The target is the alkaline proteinase inhibitor/outer membrane lipoprotein Omp19 domain-containing protein from Hyphomicrobiales.

Target sequence: MRAVLLVGLLGTNPAFAANEPASRPSNGRFALHAEACKANDIFLTLKDDRIDLPVFSCTRLAFKPVSARGDTAVWDVAAKHCEGEEGKPGPQRFKLEAKGTSLRILWSDGAKSAPLMRCGK

Starting minibinder: MRSLFDEAVEALKEKIGGDPRARRAIERFERERDTIPGRGIIMLAYAALYGKDPEKRRKALAHLEFLAGDDPDAQDLLEKVVEEARRSQ

In silico complex, binder last:
Amino acid sequence: MRAVLLVGLLGTNPAFAANEPASRPSNGRFALHAEACKANDIFLTLKDDRIDLPVFSCTRLAFKPVSARGDTAVWDVAAKHCEGEEGKPGPQRFKLEAKGTSLRILWSDGAKSAPLMRCGK
Amino acid sequence: MRSLFDEAVEALKEKIGGDPRARRAIERFERERDTIPGRGIIMLAYAALYGKDPEKRRKALAHLEFLAGDDPDAQDLLEKVVEEARRSQ
């Protein structure tokens, strides 16, 4: 009597896939800290080609991978249309850095925002 | 005719611009008014000092801390905003 072991087809190349950065950051909702996530006090929403913060929002985002190492990935972001509270900004460029479950904005002058925590769902 | 941003800049200069570090920061972010951080830092600092609702002022301070991040000029401005906000309580 022989045991039959069937192993499913392996359709992926883990080494190659591990070396390619994602084309964009995952959609998500982000808060200043864990308790804000639990309270549904969302600070930043990234969805499709739109990013929203309390002071400004941007649409028609285009993403370009810059780097991916370990749990850290960075994208260039070109936003064709942004609005602030004054309604002035127009097109903007910045970077997004995802590190583990955190997200930061890297401004064009090299400054960094404080990190935000990705909330569930 | 002045924008709300220009009014916010002048109000901040009057309230905390006596401190050279705060003034330098205000003037830098005024020059950067067409950037998200420059505009946001000014408007949130203004909201933190001149907002009518204490909860909204507290939230403005938290959001200002987010935008300031590790920027030294933004941190200098944040320090003076926090000091001034406490004096008015």

All structures and changes in binding described here are computed predictions, not measurements.

Trial 1 changes the binder's I to V at position 36, R to E at position 39 and F to W at position 66. In helix 3, I36 touches target F56, Q92 and W107, and R39 grazes target E86. In helix 4, F66 fills a largely hydrophobic target pocket (L32, F43, L53, I105, S113, A114, L116) and shares a backbone hydrogen bond with A114. The calculation disfavors the combination. W66 keeps the pocket contacts, but the pose shifts, V36 loses target Q92, and binder F5 loses its hydrogen bond to target E86. The larger ring may displace the binder.

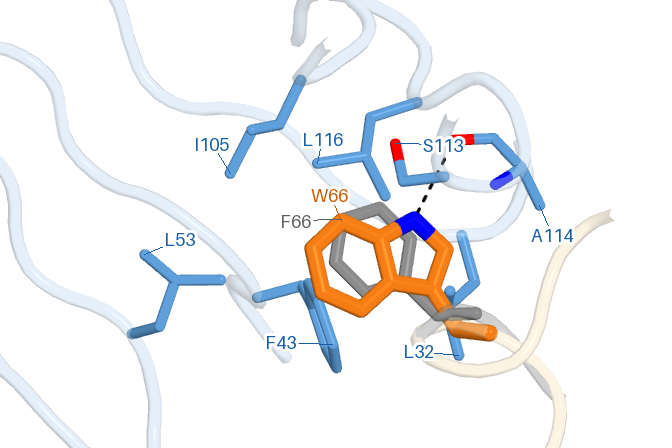
F to W at position 66, with the old side chain gray, the new one orange and target residues, including L32, F43 and A114, blue. Dashes in these pictures mark polar contacts in a single prediction; the discussion ignores those that don't recur across predictions.

Trial 2 substitutes F to L at position 5, whose backbone bonds to target E86, and F to L at position 66, in the pocket. The calculation is essentially indifferent, and the starting design stays. L5 has no stable contact and L66 loses target L53, I105 and S113, while binder I36, R39 and K59 gain contacts that may compensate.

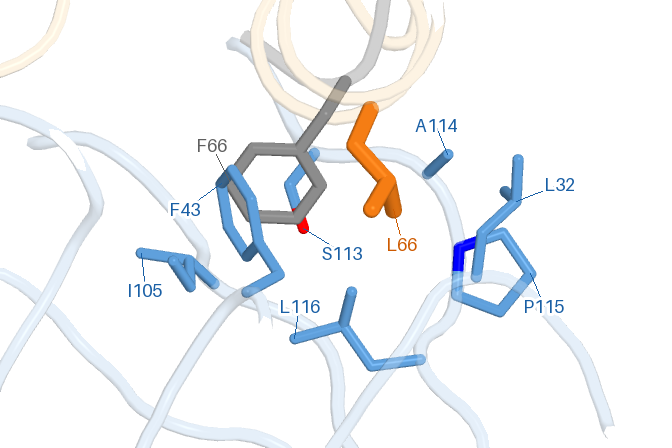
F to L at position 66, among target L32, F43, A114 and L116.

Trial 3 pairs E to R at position 65, which skims target A114, with F to E at position 66, the pocket residue. This is strongly disfavored, and no reliable binding arrangement emerges. Burying a carboxylate among hydrophobic side chains is the likely cost.

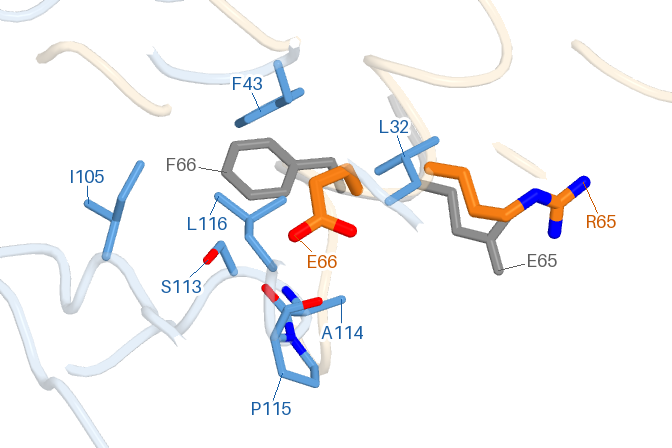
F to E at position 66 and E to R at position 65, with target L32, F43 and A114.

Trial 4 makes R to L at position 28, P to I at position 37 and F to Y at position 66. Binder R28 has no lasting contact, P37 rests against target W107, and F66 occupies the pocket. The calculation heavily disfavors the set and cannot place the binder with confidence. Tyrosine's hydroxyl may suit the pocket poorly.

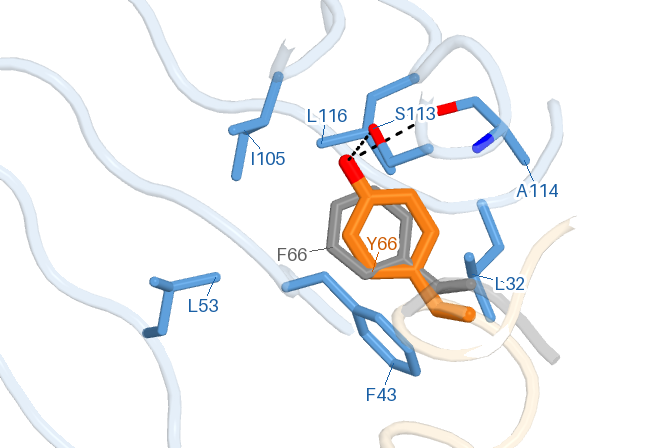
F to Y at position 66, with target F43, L53 and I105.

Trial 5 combines L to F at position 4 and F to Y at position 5, where helix 1 hydrogen-bonds to target E86, with F to Y at position 66 in the pocket. It is strongly disfavored, again without a dependable model of the complex. Y66 is the shared suspect, though it is not tested alone.

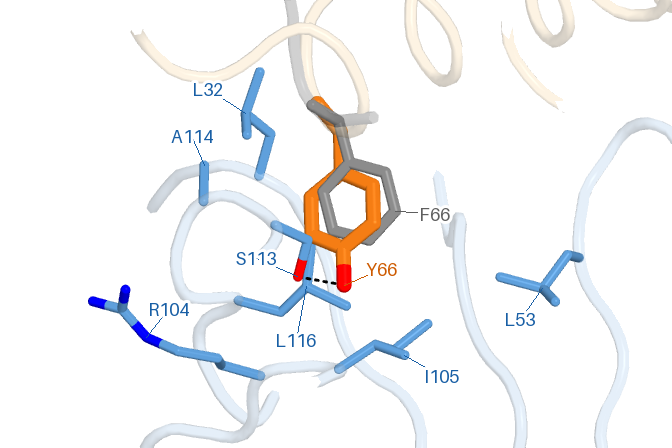
F to Y at position 66, with target L32, I105 and L116.

Trial 6 introduces P to N at position 37, R to E at position 39 and H to M at position 63. Binder P37 contacts target W107, R39 grazes target E86, and H63, in helix 4, lies against target F43 and P54. Favored by the calculation, this becomes the best design so far. M63 also reaches target L53, V55 and F56, whereas N37 and E39 touch little. Binder D70 gains a salt bridge to target R104, and binder E32 moves away from the like-charged target D109. Broader nonpolar coverage by methionine plausibly contributes.

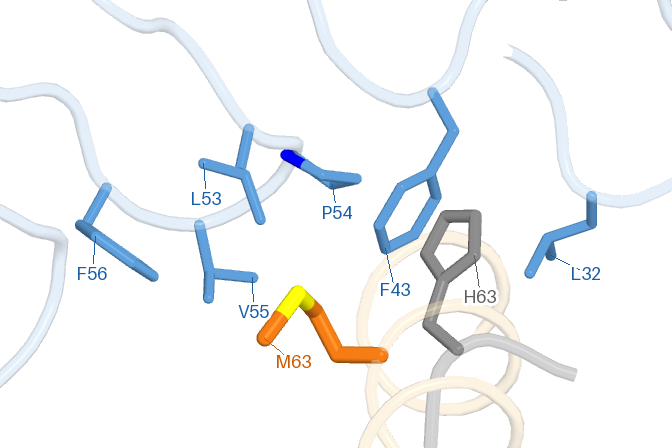
H to M at position 63, with target F43, P54, V55 and F56.

Trial 7 makes T to S at position 35, a loop residue touching target D109, and I to V at position 36, which contacts target W107 and hydrogen-bonds to D109. The pair is favored and carried forward. S35 has no persistent contact, while V36 nestles against both W107 and D109. Smaller side chains may fit more easily, but the contacts do not clearly explain the gain.

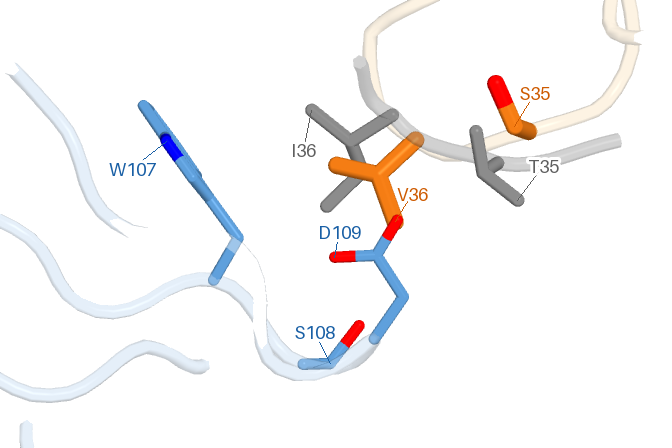
I to V at position 36 and T to S at position 35, beside target W107, S108 and D109.

Trial 8 tries R to Y at position 58, where helix 4 forms a salt bridge with target D41, and F to I at position 66 in the pocket. The calculation strongly disfavors them and finds no trustworthy placement. Tyrosine cannot keep the salt bridge, and branched isoleucine may fit the pocket less well than phenylalanine or leucine.

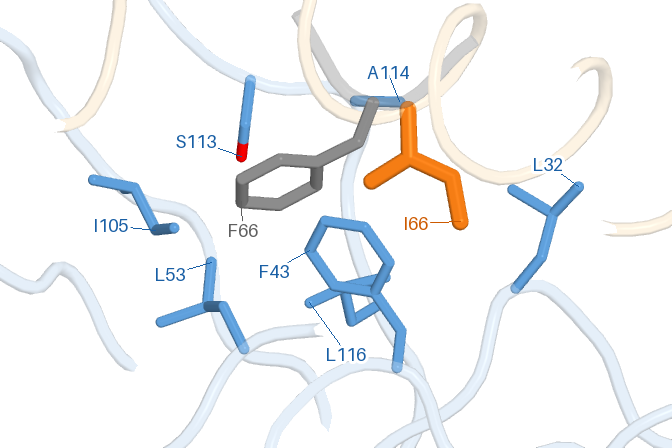
F to I at position 66, with target F43, L53 and L116.

Trial 9 changes E to G at position 65 and L to V at position 67. Binder E65 touches target L32 and hydrogen-bonds to target H33, while L67 leans on target W107. The result is heavily disfavored. Both new residues only brush the target, and binder V36 and R58 lose contacts too. Glycine probably loosens helix 4, and valine may be too short to cover W107.

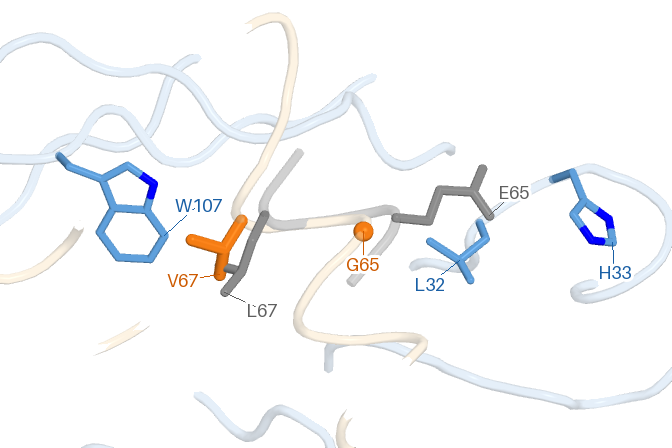
E to G at position 65 and L to V at position 67, with target L32, H33 and W107.

Trial 10 substitutes N to R at position 37, which just reaches target W107, and M to Y at position 63, which contacts target F43 and V55. The calculation favors the pair, and both join the best design so far. R37 lies along target W107 and forms a salt bridge with target D109, while Y63 covers target L32, F43 and P54. The pose shifts: binder R28 also pairs with D109 and binder D34 bonds to target Q92, although binder R58 loses its salt bridge. Charge pairing and aromatic packing may both help.

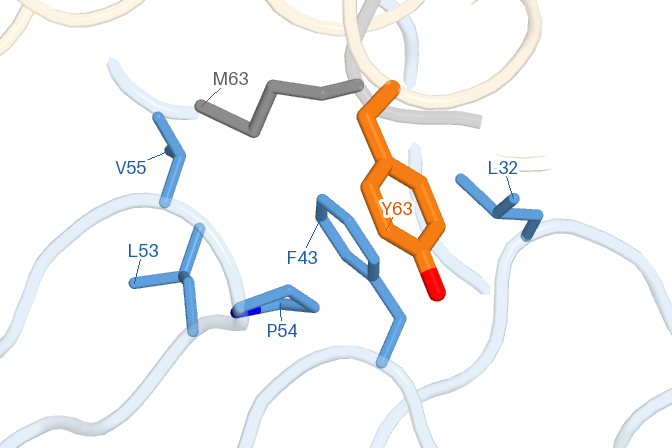
M to Y at position 63, with target L32, F43 and P54.

Trial 11 makes V to Y at position 36, E to K at position 39 and D to R at position 71. Binder V36 now sits among target F56, C82, P89, Q92 and W107, E39 bonds to the backbone of target E85 and E86, and loop residue D71 lies near target D109. These substitutions are strongly disfavored. R71 gains a salt bridge to D109, but binder R28 loses its own, Y36 touches only target L53 and F56, and K39 loses the backbone bonds. Tyrosine is probably too bulky, and lysine's charged end cannot accept hydrogen bonds.

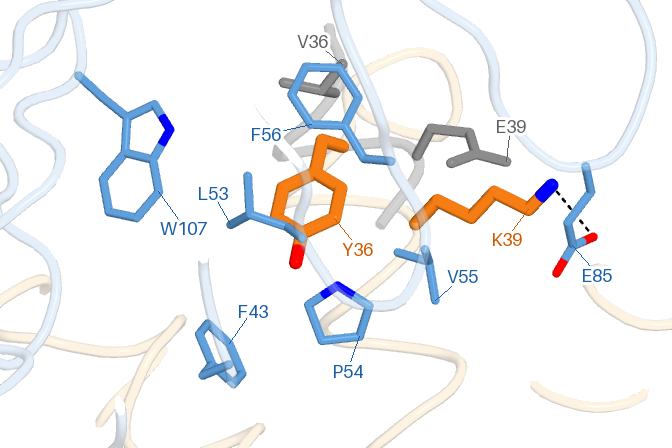
V to Y at position 36 and E to K at position 39, with target L53, F56, E85 and W107.

Trial 12 pairs R to H at position 28, a salt-bridge partner of target D109, with F to Y at position 66 in the pocket. The calculation disfavors this by a wide margin. H28 makes no steady contact, Y66 loses target F43, L53 and I105, and binder L67 leaves target W107. Both the missing charge pair and a poorly seated ring could be responsible.

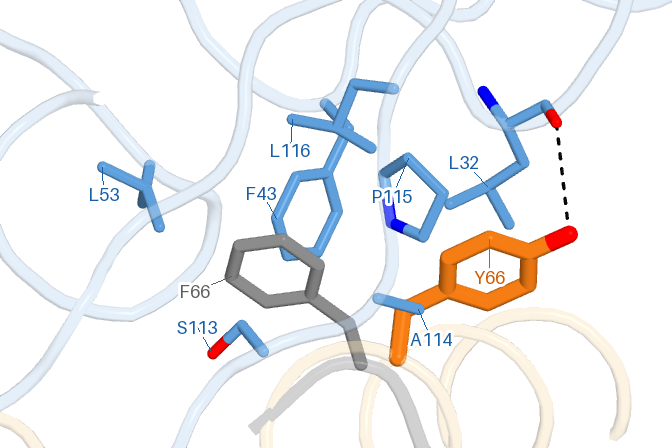
F to Y at position 66, with target L32, A114 and L116.

Trial 13 changes V to I at position 36, Y to N at position 63 and D to T at position 71. Binder V36 occupies the patch around target F56 and W107, Y63 covers target L32, F43 and P54, and D71 neighbors target D109. The set is disfavored. I36 keeps most of its patch and T71 removes a like-charge pairing, but N63 retains only F43, which suggests that losing the ring is the main cost.

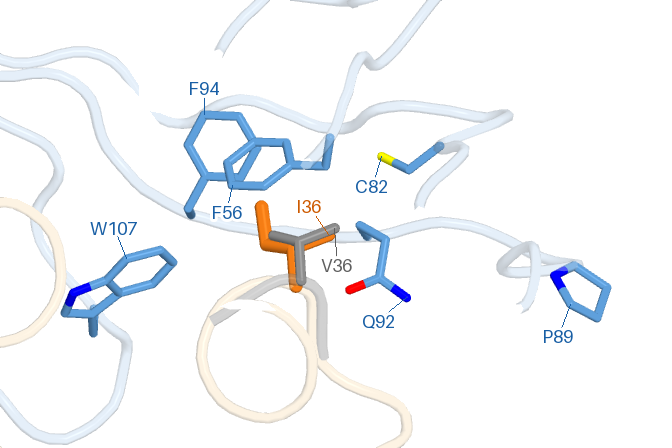
V to I at position 36, with target F56, Q92, F94 and W107.

Trial 14 combines E to D at position 39, which bonds to the backbone of target E85 and E86, with F to Y at position 66 in the pocket. It is sharply disfavored. The shorter D39 keeps only the E85 bond. Y66 hydrogen-bonds to target S113 but loses target L53 and I105, and binder L67 again leaves target W107. The hydroxyl seems to keep the ring from seating fully.

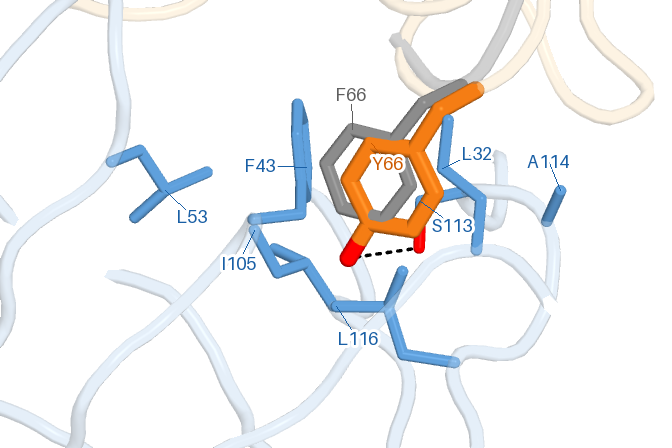
F to Y at position 66, with target F43, S113 and A114.

Trial 15 makes L to T at position 4, which touches and bonds to target E86, and D to Q at position 70, a loop residue held against target K112 by backbone and side-chain hydrogen bonds. The calculation disfavors the pair. T4 scarcely reaches E86, and Q70 keeps only the bond between backbones, so both peripheral anchors appear loosened.

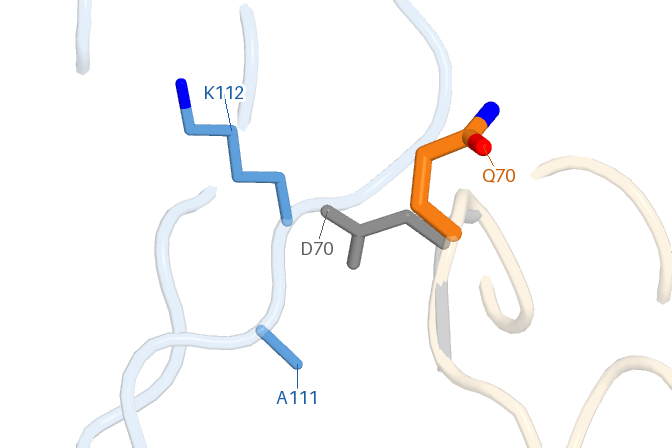
D to Q at position 70, beside target A111 and K112.

Trial 16 substitutes D to G at position 34, whose backbone bonds to target Q92, and E to V at position 65, now only grazing target A114. This is strongly disfavored. Both contacts persist, but binder E39 loses its hold on target G84 and the E85 backbone. Local contacts do not explain so large an effect, though glycine may slacken the loop and valine may destabilize helix 4.

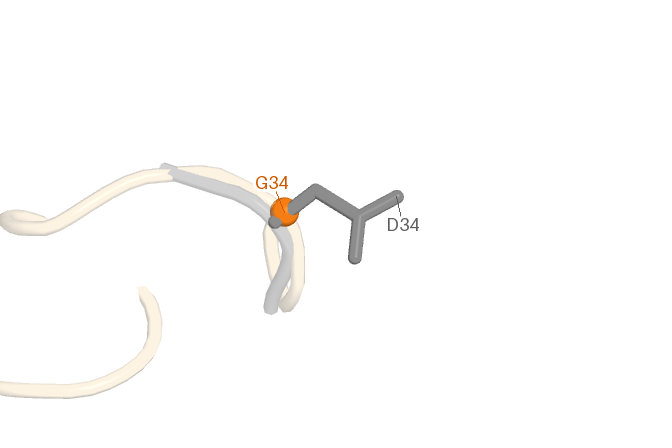
D to G at position 34, with no target residue near enough to draw.

Trial 17 tries R to V at position 37, which contacts target W107 and pairs with target D109, and D to F at position 71, also near D109. The calculation heavily disfavors them. V37 keeps W107 without the salt bridge, and F71 finds no stable partner. The binder shifts, and its D34 and E39 lose their bonds to target Q92 and E85, respectively. Arginine may help hold the pose.

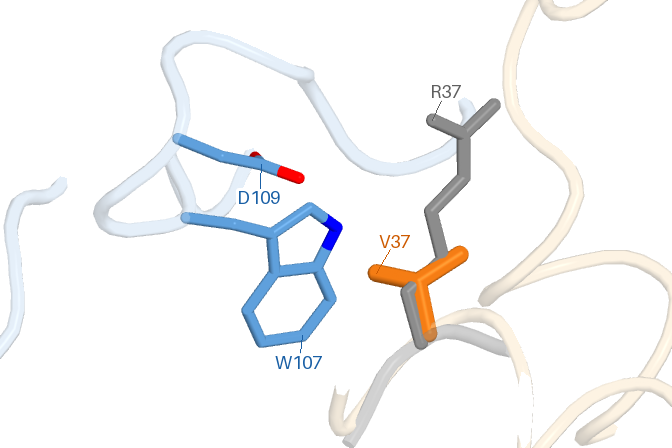
R to V at position 37, with the old binder overlaid on the new pose beside target W107 and D109.

The best design overall comes from trial 10 and is strongly favored by the calculation over the start, with a confidently predicted interface. It carries T to S at position 35, I to V at position 36, P to R at position 37, R to E at position 39 and H to Y at position 63.

Final sequence: MRSLFDEAVEALKEKIGGDPRARRAIERFERERDSVRGEGIIMLAYAALYGKDPEKRRKALAYLEFLAGDDPDAQDLLEKVVEEARRSQ

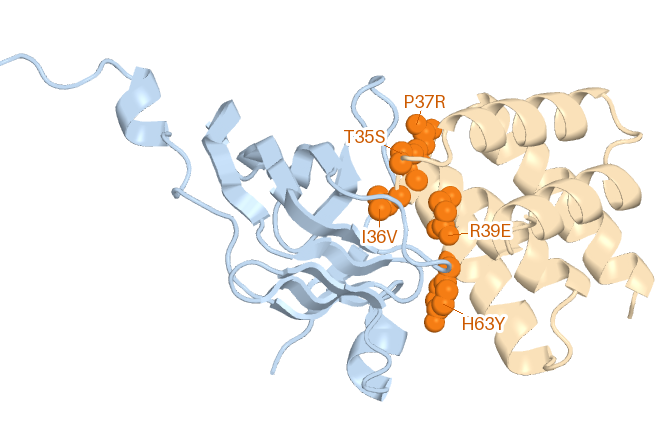
The final complex, with the target pale blue, the binder pale orange and side chains that differ from the start as orange spheres.

Because substitutions come in groups, preferences at single positions are inferences. The predictions favor phenylalanine at binder position 66 in the hydrophobic pocket, with leucine apparently tolerated. They also favor a large, mostly nonpolar side chain such as tyrosine at 63 over target F43, compact valine at 36 between target F56 and W107, and leucine at 67 against W107. Around this core they favor arginines at 28 and 37 facing target D109, glutamate at 39 reaching the backbone of target E85 and E86, and retaining binder L4 and D70. Disfavored designs suggest avoiding charged, hydroxyl-bearing, beta-branched or larger residues at 66, a bulky ring at 36, a small polar residue at 63, lysine or aspartate at 39, and glycine at 34 or 65.